Side-chain changes in a nanobody designed against a bacterial cupin

The target was a bacterial cupin type-2 domain-containing protein: MPNILRATDRPTDAPRTIKFEGGHYGADVSFFAVVSDPGKRVGLHVHPYTEIWMVQEGMVRFRAGEEIVEAEPGDIMIVEPETAHGFENIGDGVLKMMCIHDAPGITQTFLDPDDA

The starting binder was a nanobody, numbered sequentially along its chain: QVQLQESGGGLVQAGGSLRLSCAASERISSFYTFGWFRQGPGKEREFAAAIRWDDDKTYYADSVKGRFTISRDNDKNTVYLQMNSLKPDDTAVYYCAADRDYAGGSVRAPDMYDYWGQGTQVTVSS

Predicted complex (target, then binder):
Amino acid sequence: MPNILRATDRPTDAPRTIKFEGGHYGADVSFFAVVSDPGKRVGLHVHPYTEIWMVQEGMVRFRAGEEIVEAEPGDIMIVEPETAHGFENIGDGVLKMMCIHDAPGITQTFLDPDDA
Amino acid sequence: QVQLQESGGGLVQAGGSLRLSCAASERISSFYTFGWFRQGPGKEREFAAAIRWDDDKTYYADSVKGRFTISRDNDKNTVYLQMNSLKPDDTAVYYCAADRDYAGGSVRAPDMYDYWGQGTQVTVSS
Repeated sequence: MPNILRATDRPTDAPRTIKFEGGHYGADVSFFAVVSDPGKRVGLHVHPYTEIWMVQEGMVRFRAGEEIVEAEPGDIMIVEPETAHGFENIGDGVLKMMCIHDAPGITQTFLDPDDA
Repeated sequence: QVQLQESGGGLVQAGGSLRLSCAASERISSFYTFGWFRQGPGKEREFAAAIRWDDDKTYYADSVKGRFTISRDNDKNTVYLQMNSLKPDDTAVYYCAADRDYAGGSVRAPDMYDYWGQGTQVTVSS
């Protein structure tokens, strides 16, 4: 029988963004399933591993190193280890995206300590 | 329709203490961040304190560090601001604010909070 984390078993008052750390289940990857309203942003941070972003709904402004990129549904962005990155929902509706971390646990180090 | 309601404000002598409460119309566990902001007479609204759900990490403005403590009680569905060693400069309307989105950083920015209370007055007499 596979391990099944049912959506109906999540508390109805839980936050919309899902944080999943695969190490708890013997997996080597983790993720955020992000849900973010217009204008919300995440400040610059780094990871000691690769992160992969896939936009599912909405429009995002992505910062990585010196680059600023706007991305749409279906776009996949790959962030190398120790590359400073962050994002902002620049659409007029909800942003949904998968943020996959190539590690069994999530580690984030924010460049501005007041952001962490 | 999320509603936040502050209480616990009032008049207190310098050096005294007050505890502010923020009650929410939904479970406080549905929010990633709660913050307290304040606006003194003739001043801009400024950040005082914040608490994150994920790790209960707390954040404070330099002007209140060591004197104010933010906390939450999931059983009472309430966020608190314990204010000790109050000074006349702490006189302000204090606002509770909340946000649902995962937001690494920016707890100090008012525009990152979608839900706001009506405010409670704190007056510190010398």

The site comprised a target loop from Asp13 to Thr17, a stretch from Ser36 to Gly43 bearing the basic Lys40 and Arg41, and an acidic tail beyond Phe110. The binder's CDR1 met the loop, CDR2 reached the tail, and CDR3 touched all three. All structures and outcomes were computed rather than measured, so real binding may differ. Each variant was built on, and compared with, the best design so far, called the incumbent.

Ala103Ile enlarged a CDR3 residue that had only grazed target Arg41 and Val42. The change was predicted to boost binding and was kept. Isoleucine packed against target Lys40, probably using the hydrocarbon part of that side chain as a nonpolar surface. Elsewhere, the binder gained contacts with target Asp13, Lys19 and Arg41, including a hydrogen bond from its Ser106 to Arg41, while its hold on Thr17 loosened.

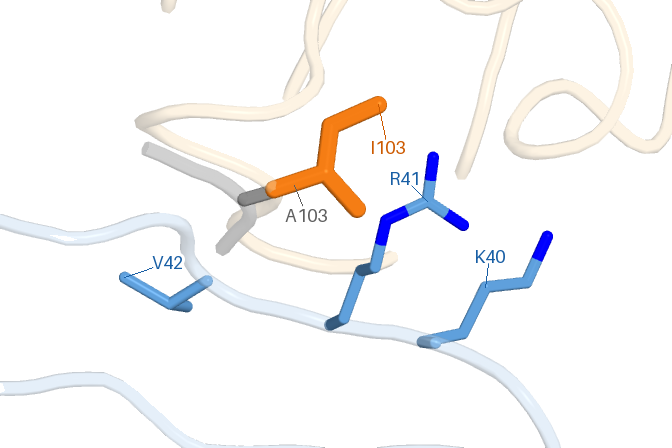
Ala103Ile beside target Lys40, Arg41 and Val42, with the old side chain gray, the new one orange and target residues blue. Each close-up shows one of several predicted models, with close polar atoms joined by dashes; a bond that most other predictions lack is treated as absent in the text.

Tyr32Ile/Asp101Lys/Ala109Gly altered CDR1 and CDR3 together. Tyr32 had rested on target Pro15 and Thr17, and Ala109 had brushed Arg41. Asp101 had formed a salt bridge with target Arg16, packed against Ser36 and Lys40, and hydrogen-bonded to the Asp37 backbone. The combination was predicted to be severely damaging, and no reliable binding mode emerged. Placing lysine between target Arg16 and Lys40 was a plausible cause, although the changes were not separated.

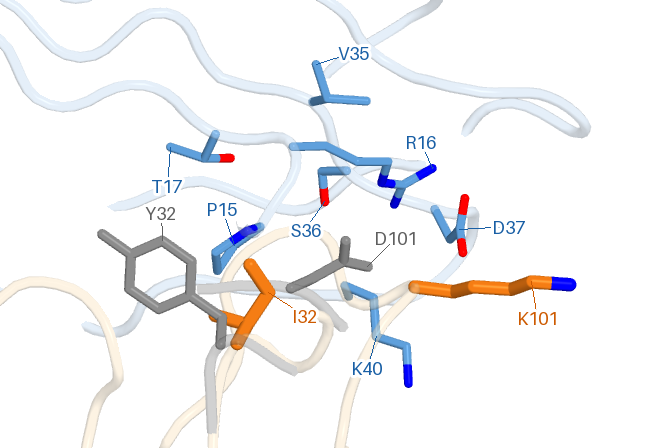
Asp101Lys and Tyr32Ile, superimposed on the incumbent's complex, with target Pro15, Arg16, Thr17, Asp37 and Lys40.

Met112Gln replaced a CDR3 methionine that lay against target Lys40 and Arg41 and bonded to Lys40 through its own backbone. Predicted binding was essentially unchanged, and the incumbent stayed. Glutamine preserved those contacts and added hydrogen bonds to the target backbone at Gly39 and Arg41, while the bond from binder Ser106 disappeared. The new bonds may only have repaid the cost of taking an amide out of water.

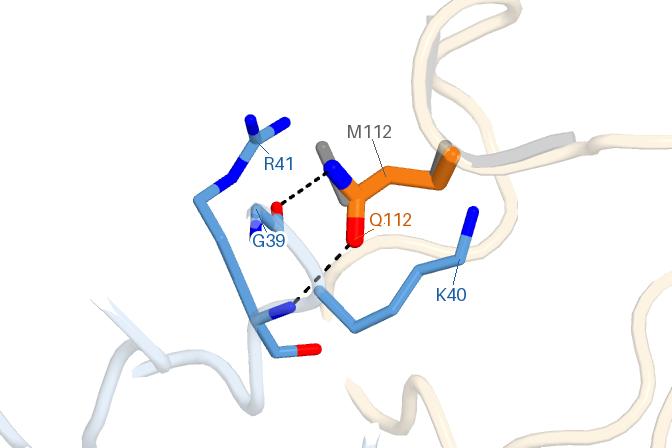
Met112Gln with target Gly39, Lys40 and Arg41.

In Tyr59Phe/Tyr102Lys/Arg108Thr, the original Tyr59 of CDR2 had packed on target Asp115. In CDR3, Tyr102 had touched target Val42 and hydrogen-bonded to Gln108, and Arg108 had leaned on target Asp114. This variant was predicted to diminish binding sharply and could not be placed with confidence. Exchanging the ring at binder position 102 for a charge may have been costly, but no single change could be blamed.

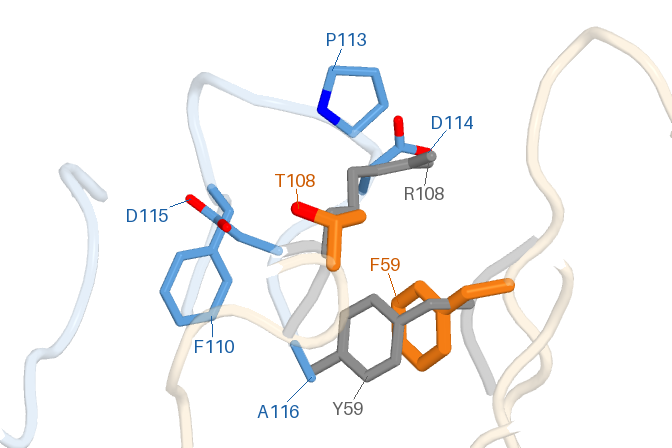
Tyr59Phe and Arg108Thr near target Phe110, Asp114 and Asp115.

Ser29Lys/Val107Asn/Met112Tyr removed a CDR1 serine that hydrogen-bonded to the side chain and backbone of target Asp13, a CDR3 valine at the fringe of Asp115, and the methionine on Lys40 and Arg41. A heavily damaging effect was predicted, with no dependable model of the complex. Loss of the short serine bonds or crowding by tyrosine could each have contributed.

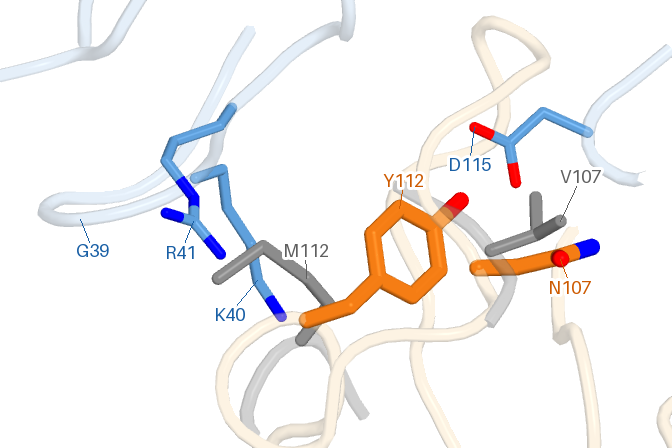
Met112Tyr and Val107Asn with target Gly39, Lys40, Arg41 and Asp115.

Asp101Glu lengthened, by one carbon, the binder acid that paired with target Arg16 and packed on Ser36 and Lys40. The change was predicted to diminish binding greatly. Glutamate retained the local contacts and even added a hydrogen bond to target Ser36, but binder Arg27 lost its salt bridge to Asp13 and Ser29 lost its hydrogen bonds there. The extra length probably nudged the binder enough to loosen CDR1, suggesting that reach mattered here as well as charge.

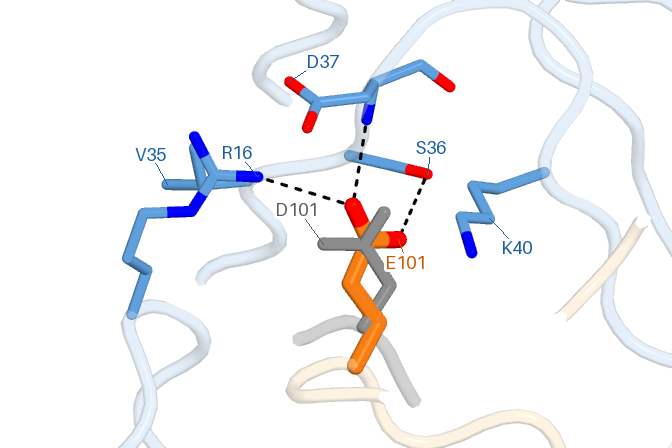
Asp101Glu among target Arg16, Ser36, Asp37 and Lys40.

Ala109Gln put a longer, polar side chain where the CDR3 alanine had scarcely reached target Arg41. It was predicted to be tolerated, without benefit, and was not adopted. Glutamine hydrogen-bonded to Arg41 while binder Ser106 ceased to, apparently an even trade.

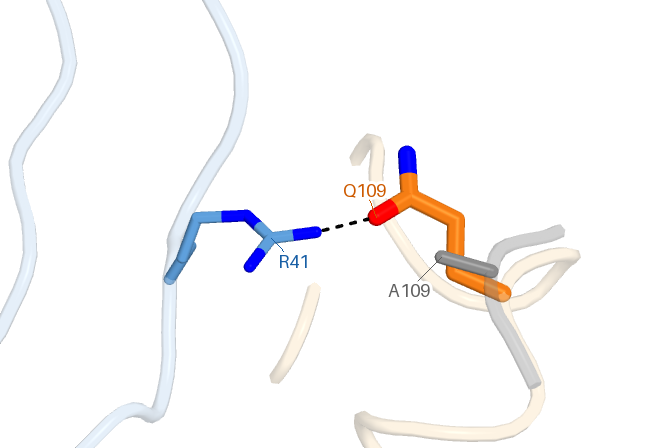
Ala109Gln next to target Arg41.

Ala109Lys introduced a positive charge at the same position bordering target Arg41. The prediction was that it would be damaging. Lysine formed a salt bridge with target Asp112 and packed on target Asp114, and binder Arg100 settled against Arg16. However, binder Asp99 and Asp101 stopped packing on Lys40, and Asp54 left Lys19. Since glutamine had fitted, length was an unlikely cause; attraction to the acidic tail may have drawn CDR3 away from more valuable contacts.

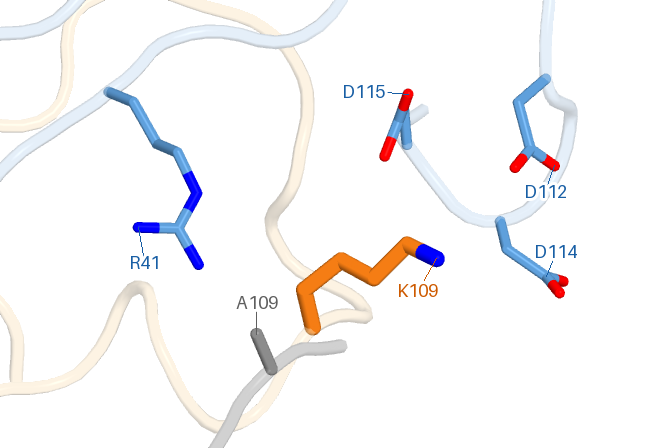
Ala109Lys with target Arg41, Asp112, Asp114 and Asp115.

Arg27Lys/Ser29Gln/Gly105Tyr changed two CDR1 partners of target Asp13, which had supplied a salt bridge and hydrogen bonds, and a CDR3 glycine lying loosely between Gly43 and the tail. Together they were predicted to be very damaging. Lysine barely reached Asp13, glutamine found no stable partner, and the binder shifted, with tyrosine on target Lys40, Arg41 and Val42 and bonded to Ser36. The weakened CDR1 anchor, the added bulk, or both could have driven the movement.

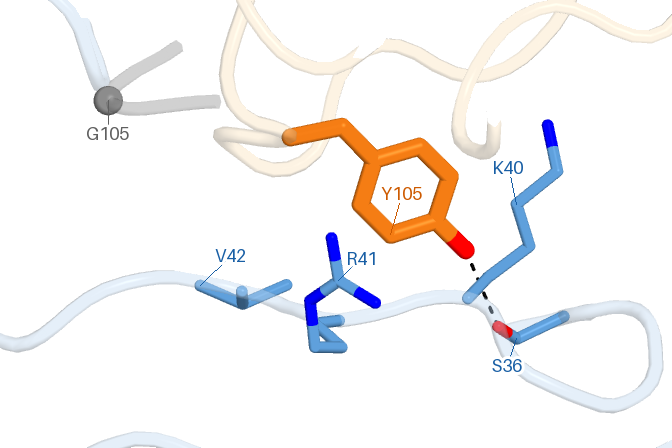
Gly105Tyr in superimposed models, with target Ser36, Lys40, Arg41 and Val42.

Arg52Leu removed a CDR2 charge that had sat close to the like charge of target Lys19. The change was predicted to be advantageous, and this variant became the incumbent. Leucine made no lasting target contact, and the bond from binder Ser106 to Arg41 was lost, so relief of repulsion was the likeliest source of the gain.

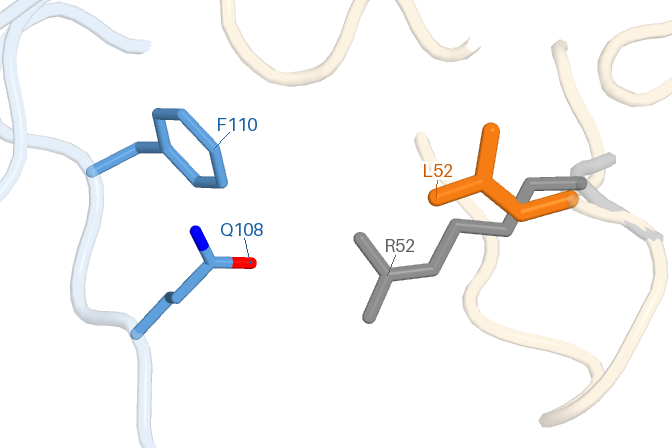
Arg52Leu with target Gln108 and Phe110.

Gly104Leu added a side chain to a CDR3 residue whose backbone hydrogen-bonded to that of target Gly43. It was predicted to diminish binding. The backbone bond survived and leucine packed on target Phe110, so the contacts did not explain the loss. The loop may have needed a conformation that glycine adopts more easily.

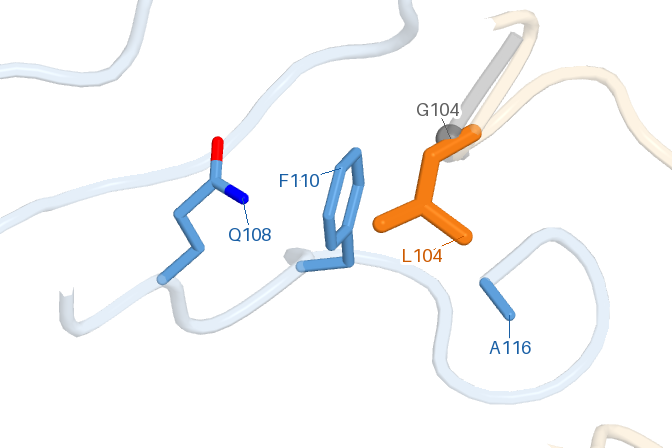
Gly104Leu near target Gln108, Phe110 and Ala116.

Met112Gln was then tested with Leu52 present, again replacing the methionine against target Lys40 and Arg41. The predicted effect was neutral, and methionine was retained. Glutamine made the same bonds to the target backbone as before, and binder Asp111 gained a salt bridge with Arg41, again suggesting that polar gains only balanced their cost.

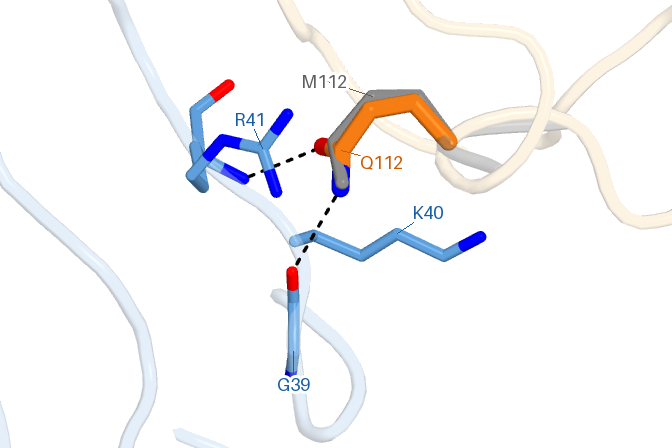
Met112Gln in the Leu52 background, with target Gly39, Lys40 and Arg41.

Arg108His replaced a CDR3 arginine that packed on target Asp114 and Asp115 and formed a salt bridge with the latter. This change was predicted to be tolerated, leaving the incumbent in place. Histidine gave up the salt bridge and packed on target Ala116 instead. A charge pair on the presumably exposed tail appeared to be worth little.

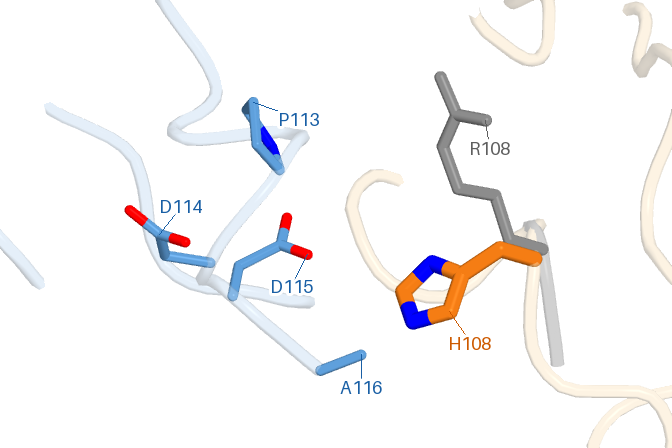
Arg108His alongside target Asp114, Asp115 and Ala116.

Phe31Tyr/Arg100Gly/Asp114Gly combined changes in CDR1 and CDR3. Phe31 had skimmed target Pro15, and Arg100 both Pro15 and Arg16. The binder's Asp114 had formed a salt bridge with target Lys40, despite lying near Asp37. The variant was predicted to diminish binding substantially. It adopted a different pose, with Tyr31 and Gly100 just reaching target Lys19 and Gly114 making no steady contact. The lost salt bridge and a more flexible CDR3 were both possible causes.

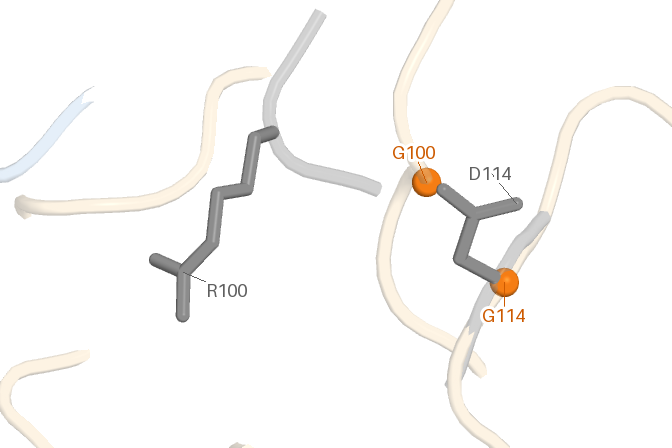
Arg100Gly and Asp114Gly in superimposed models, with no target residue near enough to be drawn.

Tyr59Phe/Arg108His/Met112Gln brought together three previously tried changes. In the incumbent, Tyr59 only grazed target Phe110, Arg108 engaged target Asp114 and Asp115, and Met112 lay on Lys40 and Arg41. The combination was predicted to boost binding and was adopted. Phenylalanine packed on Phe110, histidine rested on target Asp114, and glutamine bonded to the Gly39 and Arg41 backbone, while binder Asp111 paired with Arg41. The latter two changes had each been neutral alone, so the aromatic packing may have helped, but Tyr59Phe was never isolated and the three may have cooperated.

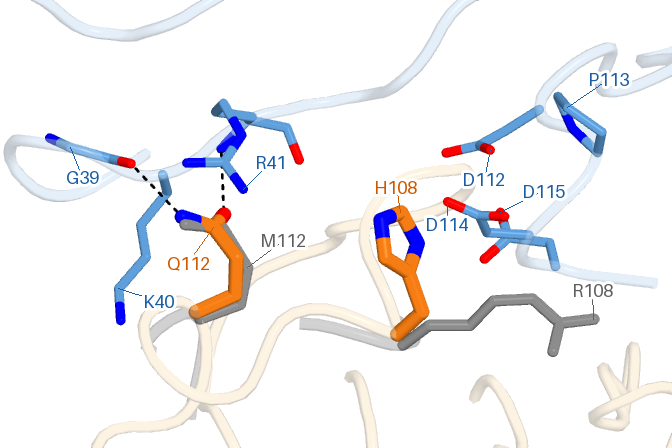
Arg108His and Met112Gln with target Gly39, Lys40, Arg41, Asp114 and Asp115.

The best design overall carried Arg52Leu/Tyr59Phe/Ala103Ile/Arg108His/Met112Gln. It was predicted to bind far better than the starting nanobody, with a confidently modelled interface.

Its sequence was: QVQLQESGGGLVQAGGSLRLSCAASERISSFYTFGWFRQGPGKEREFAAAILWDDDKTFYADSVKGRFTISRDNDKNTVYLQMNSLKPDDTAVYYCAADRDYIGGSVHAPDQYDYWGQGTQVTVSS

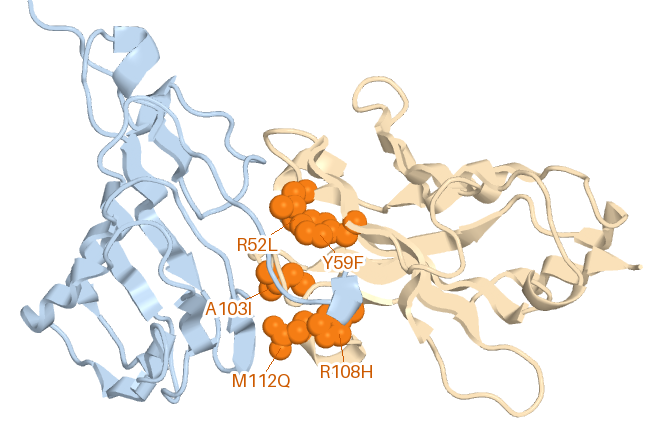
The whole final complex, with the target pale blue, the binder pale orange and side chains differing from the start as orange spheres.

Overall, the predictions favored a binder that met the target's basic residues with acids: Asp101 at Arg16, Asp99 and Asp114 at Lys40, Asp111 at Arg41 and Asp55 at Lys19. They favored nonpolar packing from binder Ile103 on Lys40 and from Phe59 and Tyr102 on Phe110, with glycine at position 104 against the Gly43 backbone and methionine or glutamine at 112. Binder Arg27, Ser29 and Ser30 appeared to anchor CDR1 on Asp13, although none was changed alone. The predictions disfavored a positive charge at binder position 52 or 109, a longer acid at 101 and a bulky side chain at 104. Salt bridges to the acidic tail offered no evident benefit, and a new contact was a poor bargain when established ones were lost with it.